User: The target is cytidine deaminase from Halorussus.

Target sequence: MDELIDAAREVQDDAHVPYSDYPVGAALRTADGSVYVGCNIENANYSNSLHAEEVAIAEAVKEGHREFDALAVSSARRDGVTPCGMCRQTLAEFCDDDLPVVCDEGDDTTTYTLGQLLPDTITEEMLE

Starting antibody Fv, with chains H: and L: each numbered sequentially: VH: DVQLQESGPSLVKPSQTLSLTCSVTGDSIERSVWSWIRKFPGNRLEYMGYVFYRDLTFYNPSLKSRISITRDTSKNQYYLDLNSVTTEDTATYYCANLGKGYWGQGTLVTVSA VL: DIVLTQSPATLSVTPGNSVSLSCRASQSDFIRIHWYQQKSHESPRLLIKANSKLQSGIPSRFSGSGSGTDFTLSINSVETEDFGMYFCQQDLSNPPTFGGGTKLEIK

Advisor: All structures and binding changes here are computational predictions, not observations.

User: Which direction does predicted affinity move with H:R31F + L:D91M?

Advisor: Sharply downward. In the starting template, H:Arg31 in CDR-H1 forms a salt bridge with target Glu59, and L:Asp91 in CDR-L3 forms one with target Arg29. Neither replacement carries a charge. The variant has no reliable pose, so its contacts are unknown.

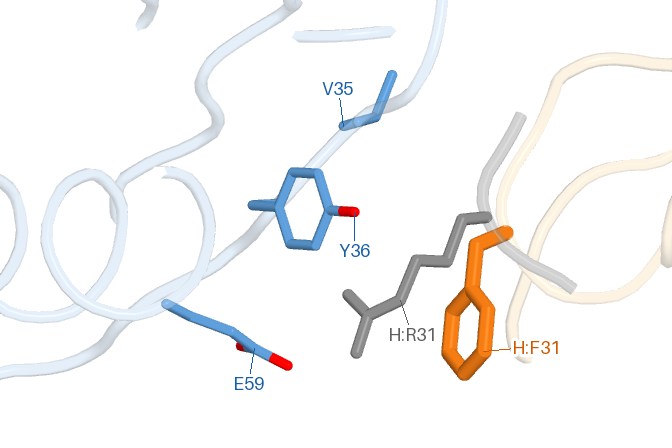
H:R31F beside target Val35, Tyr36 and Glu59, with the old side chain gray, the new one orange and target residues blue. These views use one predicted model apiece and draw its polar contacts as dashes; the text follows the consensus of the predictions, so the two can differ.

User: Weaker or stronger in the model: the binder with H:Y50I + H:F52R + H:G99M?

Advisor: Much weaker. In CDR-H2, H:Tyr50 and H:Phe52 rest against the target's helical Glu3, with H:Phe52 also covering Ala7 and Val35. H:Gly99 in CDR-H3 hardly reaches the target. Arginine may suit that partly nonpolar patch poorly, but no dependable pose emerges to check.

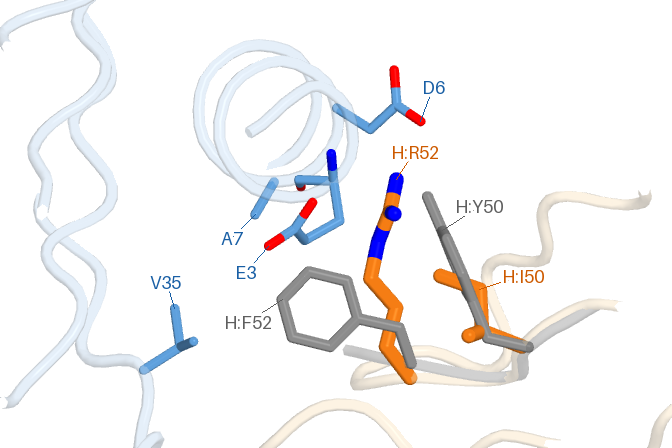
H:F52R + H:Y50I overlaid on the template's pose, near target Glu3, Asp6, Ala7 and Val35.

User: Characterise the predicted effect of H:R31F alone.

Advisor: Unfavourable: binding suffers. The backbone hydrogen bond to target Val35 survives, but the Glu59 salt bridge and Tyr36 packing disappear, suggesting that arginine's charge and reach matter. The drop is smaller than in the first round, so L:D91M probably added harm there.

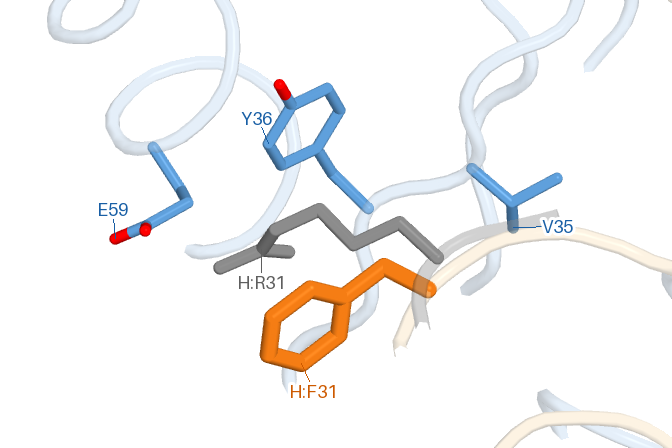
H:R31F with target Val35, Tyr36 and Glu59.

User: Where does computed affinity go with H:G99L + L:R32K + L:L92W?

Advisor: Upward, and this becomes the template. H:Leu99 lies against target Arg29 and Gly33, which glycine could not manage. In CDR-L3, L:Leu92 only grazed the target, whereas L:Trp92 makes a backbone hydrogen bond with Met1 and covers Met1, Pro100, Val102 and Thr111. In CDR-L1, L:Lys32 loses arginine's contacts with target Asp69 and Pro100.

Elsewhere, H:Arg31 gains a salt bridge to target Glu63, while H:Lys100 loses one to Asp32. The added nonpolar packing plausibly outweighs the losses, though no mutation is isolated.

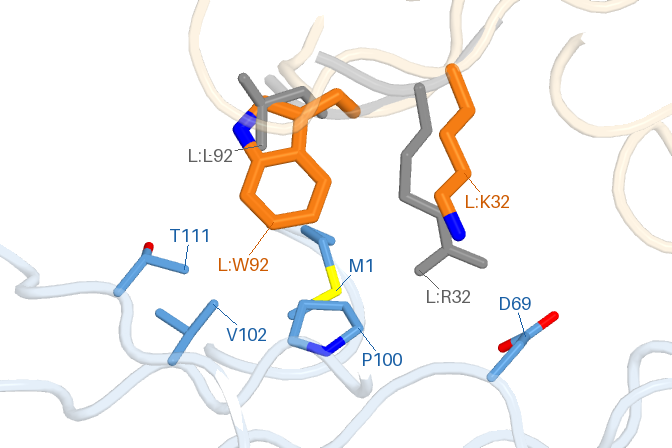
L:L92W + L:R32K with target Met1, Asp69, Pro100, Val102 and Thr111.

User: Is the binder with H:L56K + H:K100H + L:F30Q predicted to be weaker or stronger?

Advisor: Far weaker. In the template, H:Leu56 in CDR-H2 leans on target Asp6 and Glu10, H:Lys100 in CDR-H3 hydrogen-bonds to Ser34 and the Asp32 backbone, and L:Phe30 in CDR-L1 touches Thr111. Histidine lacks lysine's reach and the other mutations remove hydrophobic surface, but without a credible pose the cause stays open.

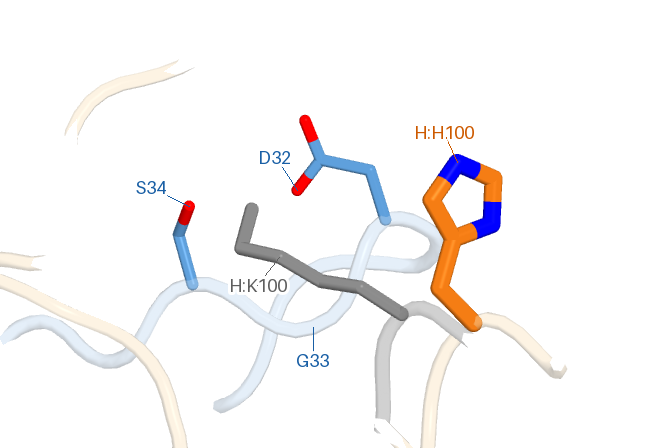
H:K100H with target Asp32, Gly33 and Ser34.

User: Characterise the modelled effect of H:Y53I + H:L56Y + H:L99Q.

Advisor: Unfavourable. H:Tyr53 in CDR-H2 spans target Ala7, Glu10 and Val37, while isoleucine merely brushes Ala7 and Val37. H:Tyr56 keeps Asp6 but not Glu10. H:Gln99 trades packing on Arg29 and Gly33 for a hydrogen bond to Glu3, which apparently cannot offset the lost contact.

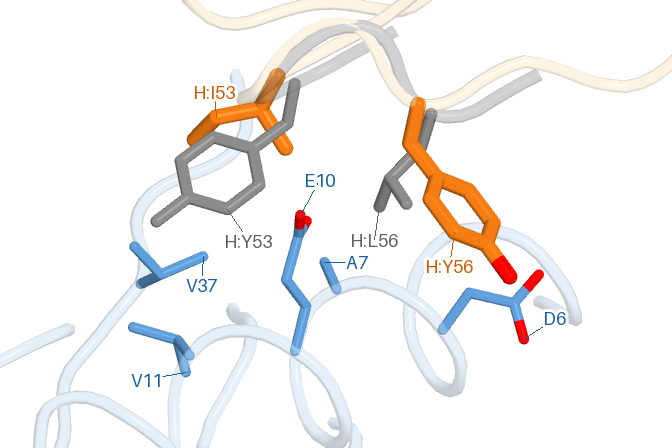
H:Y53I + H:L56Y with target Asp6, Ala7, Glu10 and Val37.

User: Which way does predicted affinity move with L:K32R + L:P96Y?

Advisor: Upward, so both enter the template. The restored L:Arg32 again hydrogen-bonds to the target's Asp69 backbone and lies against Pro100. In CDR-L3, L:Pro96 had no lasting contact, but L:Tyr96 hydrogen-bonds to target Glu3. Both side chains seem to reach partners their predecessors missed, and either could drive the gain.

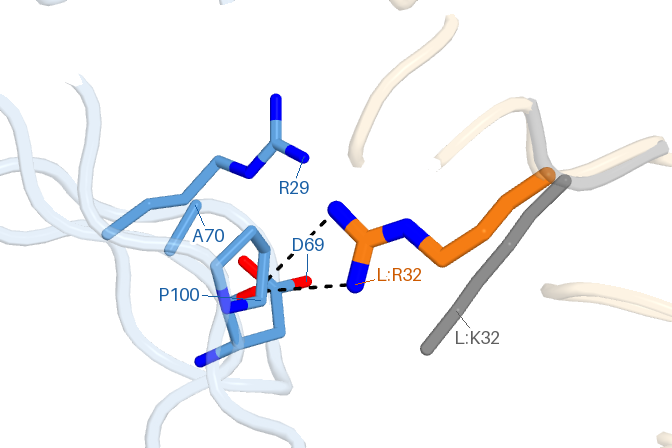
L:K32R with target Arg29, Asp69, Ala70 and Pro100.

User: Weaker or stronger, as computed: H:R54T + L:F30H + L:N94Q?

Advisor: Considerably weaker. H:Arg54 in CDR-H2 forms a salt bridge with target Asp14, whereas threonine offers only a hydrogen bond to Glu10. L:Phe30 covers target Thr111, Tyr112 and Thr113 in this template, and histidine keeps just Thr111. L:Gln94 in CDR-L3 preserves asparagine's contacts with target Asp2, so the other two mutations are likelier causes.

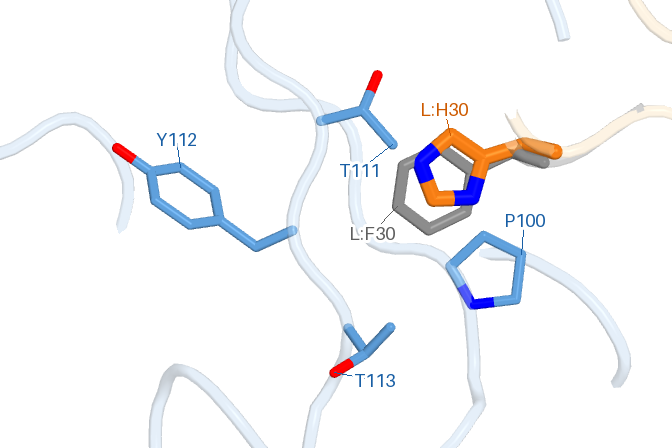
L:F30H with target Pro100, Thr111, Tyr112 and Thr113.

User: Characterise the expected effect of H:R31S + H:R54E + H:L99F.

Advisor: Strongly unfavourable. H:Ser31 retains only the backbone bond to target Val35, giving up Tyr36, Glu59 and Glu63. H:Glu54 loses the Asp14 salt bridge and puts a negative charge beside Glu10. H:Phe99 keeps leucine's contacts and adds Glu3, so the damage probably comes from poorer charge matching with this acidic surface.

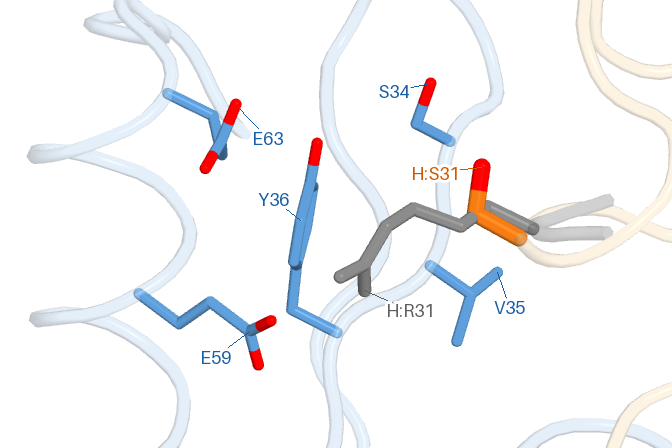
H:R31S with target Val35, Tyr36, Glu59 and Glu63.

User: Which direction does modelled affinity take with H:R31Y + H:L99A + L:W92Y?

Advisor: Downward. H:Tyr31, like phenylalanine and serine, holds only the backbone bond to target Val35. H:Ala99 is too short for Arg29 and scarcely meets Gly33. L:Tyr92 touches Met1 and hydrogen-bonds to Thr111, but loses Pro100, Val102 and the backbone bond to Met1. All three losses could contribute.

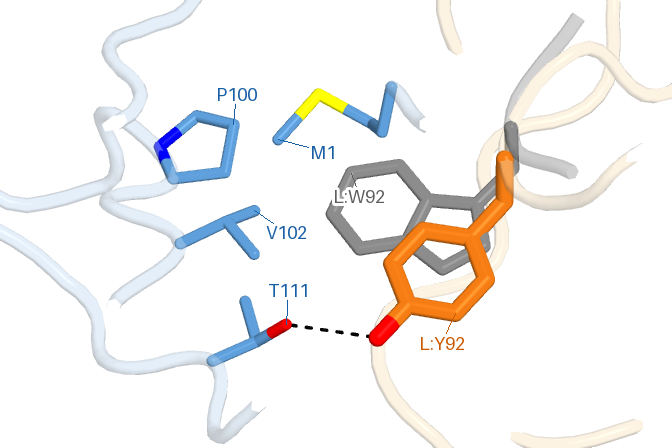
L:W92Y with target Met1, Pro100, Val102 and Thr111.

User: Is predicted binding weaker or stronger with H:V33R + H:Y50R?

Advisor: Much weaker, with no trustworthy pose. H:Val33 in CDR-H1 and H:Tyr50 both sit against target Glu3. Arginine might seem a natural partner for glutamate, but two long, charged side chains may crowd this spot and repel each other.

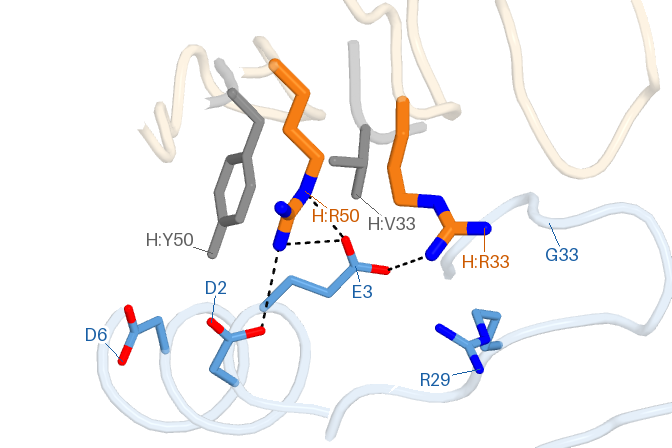
H:V33R + H:Y50R with target Asp2, Glu3, Asp6, Arg29 and Gly33.

User: Characterise the computed effect of H:F52L + H:Y53F + L:N94P.

Advisor: Highly unfavourable. H:Leu52 keeps target Glu3 and Val35 but misses Ala7. H:Phe53, lacking tyrosine's hydroxyl, loses Glu10. L:Pro94 still touches Asp2 but loses the backbone hydrogen bond, perhaps because proline has no amide hydrogen. L:Arg32 also shifts from a backbone bond to a salt bridge with target Asp69. The modest losses may add up.

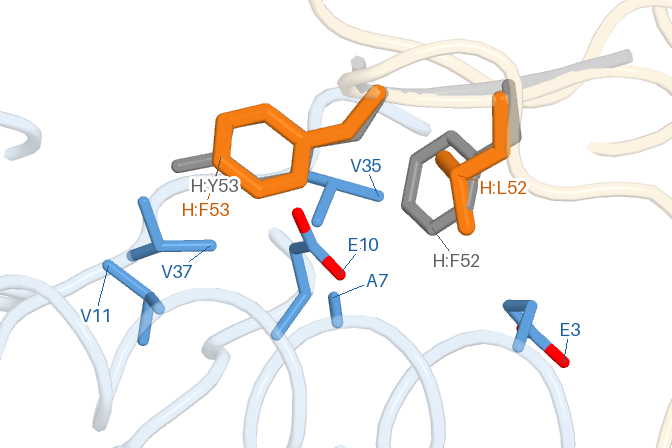
H:Y53F + H:F52L with target Glu3, Ala7, Glu10, Val35 and Val37.

User: Where does predicted affinity move with H:V33I + H:L99P + L:W92F?

Advisor: Downward. H:Ile33 meets target Glu3 as valine does. H:Pro99 loses Arg29 and only skims Asp32 and Gly33. L:Phe92 retains the Met1 contacts but not Pro100, Val102 or Thr111. Together with the tyrosine variant, this suggests that spanning the patch takes tryptophan's larger ring system.

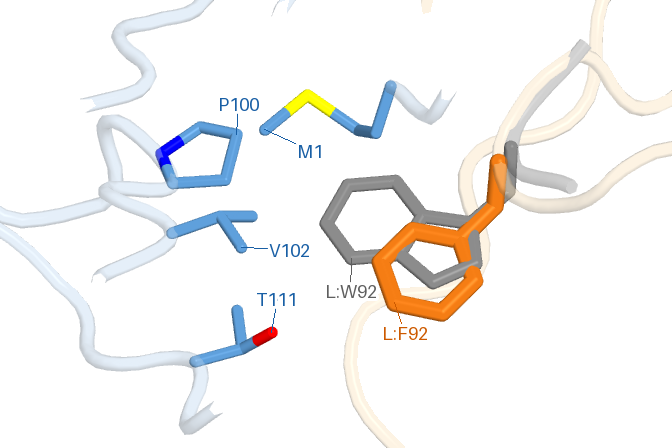
L:W92F with target Met1, Pro100, Val102 and Thr111.

User: Weaker or stronger in the prediction: the binder with L:D91Y?

Advisor: Stronger, and it becomes the template. L:Tyr91 keeps the backbone bond to target Met1 and replaces the Arg29 salt bridge with packing against that arginine. Nearby, L:Phe30 exchanges target Thr113 for Pro100, and framework L:Lys49 moves from Ala31 to Asp32.

An aromatic ring can lie favourably along arginine, and removing a negative charge may help near an acidic target. The earlier methionine variant suggests that charge removal alone is insufficient, though it came with H:R31F on a different template.

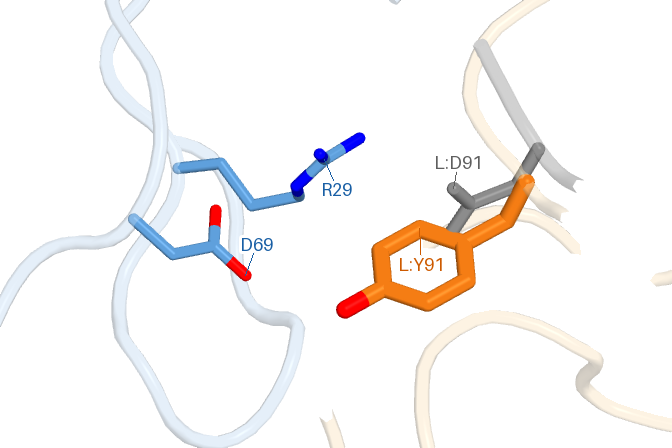
L:D91Y with target Arg29 and Asp69.

User: Characterise the predicted effect of H:S32Q + H:Y53H + L:F30L.

Advisor: Very unfavourable. In CDR-H1, H:Gln32 swaps serine's hydrogen bond to the target's Gly33 backbone for one to Ser34. H:Lys100 meanwhile loses its own Ser34 bond and its Asp32 salt bridge, regained since the fourth round, perhaps because glutamine displaces it. H:His53 loses target Ala7 and Glu10 and barely reaches Val37, while L:Leu30 loses Pro100. A new salt bridge from H:Arg54 to Glu10 does not appear to compensate.

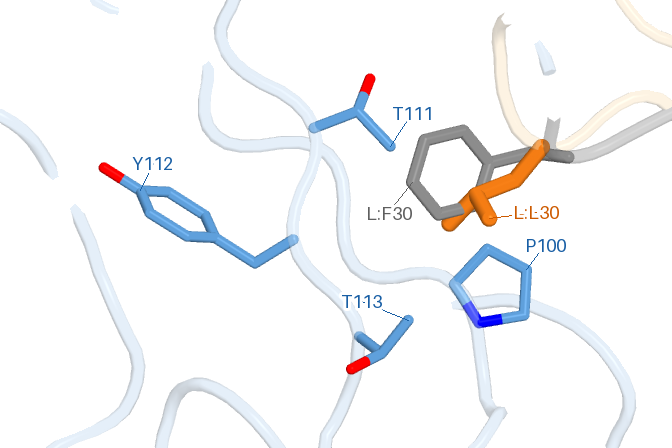
L:F30L with target Pro100, Thr111, Tyr112 and Thr113.

User: Which direction does computed affinity move with H:R54F?

Advisor: Downward. Phenylalanine spreads over target Ala7, Glu10, Val11 and Val37 but forfeits the Asp14 salt bridge. H:Tyr53 also loses Ala7, H:Arg31 loses Glu63, and H:Ser32 loses Gly33. With the threonine and glutamate variants, this suggests that the positive charge is worth more here than extra packing.

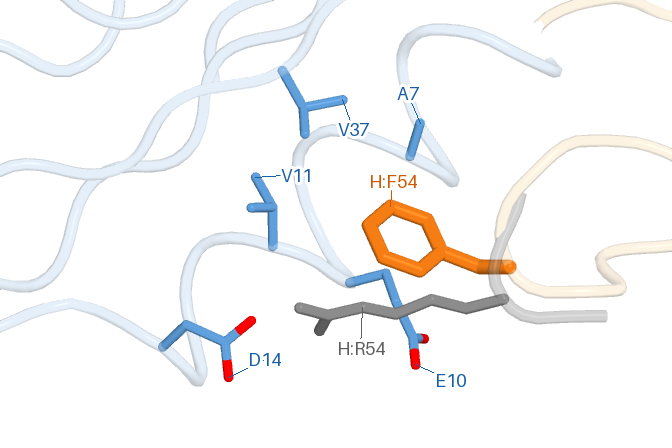
H:R54F with target Ala7, Glu10, Val11, Asp14 and Val37.

User: Which design is best overall, and what does this target want?

Advisor: The best carries H:G99L + L:D91Y + L:L92W + L:P96Y, with L:Arg32 restored, and is predicted to bind far better than the start.

Final sequence: VH: DVQLQESGPSLVKPSQTLSLTCSVTGDSIERSVWSWIRKFPGNRLEYMGYVFYRDLTFYNPSLKSRISITRDTSKNQYYLDLNSVTTEDTATYYCANLLKGYWGQGTLVTVSA VL: DIVLTQSPATLSVTPGNSVSLSCRASQSDFIRIHWYQQKSHESPRLLIKANSKLQSGIPSRFSGSGSGTDFTLSINSVETEDFGMYFCQQYWSNPYTFGGGTKLEIK

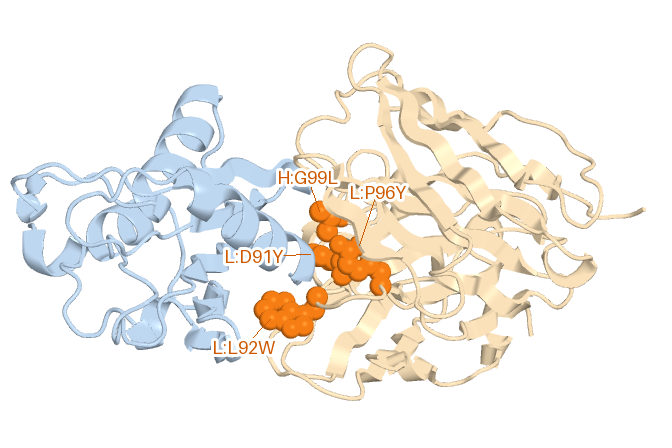
The final complex, with the target pale blue, the binder pale orange and side chains that differ from the start as orange spheres.

The predictions favour long, positive side chains facing the target's acidic residues: H:Arg31 at Glu59 and Glu63, H:Arg54 at Asp14, and H:Lys100 at Asp32. Single mutations support both arginines.

They also favour broad packing: H:Phe52 and H:Tyr53 across target Ala7, Val35 and Val37, L:Phe30 and L:Trp92 around Pro100 and Thr111, and L:Tyr91 and H:Leu99 against Arg29. Hydrogen bonds complete the fit, from the small H:Ser32 to target Gly33, L:Asn94 to Asp2, and L:Tyr96 to Glu3. Of these choices, only L:Tyr91 is tested alone.

The predictions disfavour replacing those heavy-chain arginines, placing an acid beside target Glu10, shrinking the side chains at H:53, H:99, L:30 or L:92, and crowding arginines around target Glu3. Charge appears to help where it has room to reach a partner, while the closely packed positions seem to need shape and surface.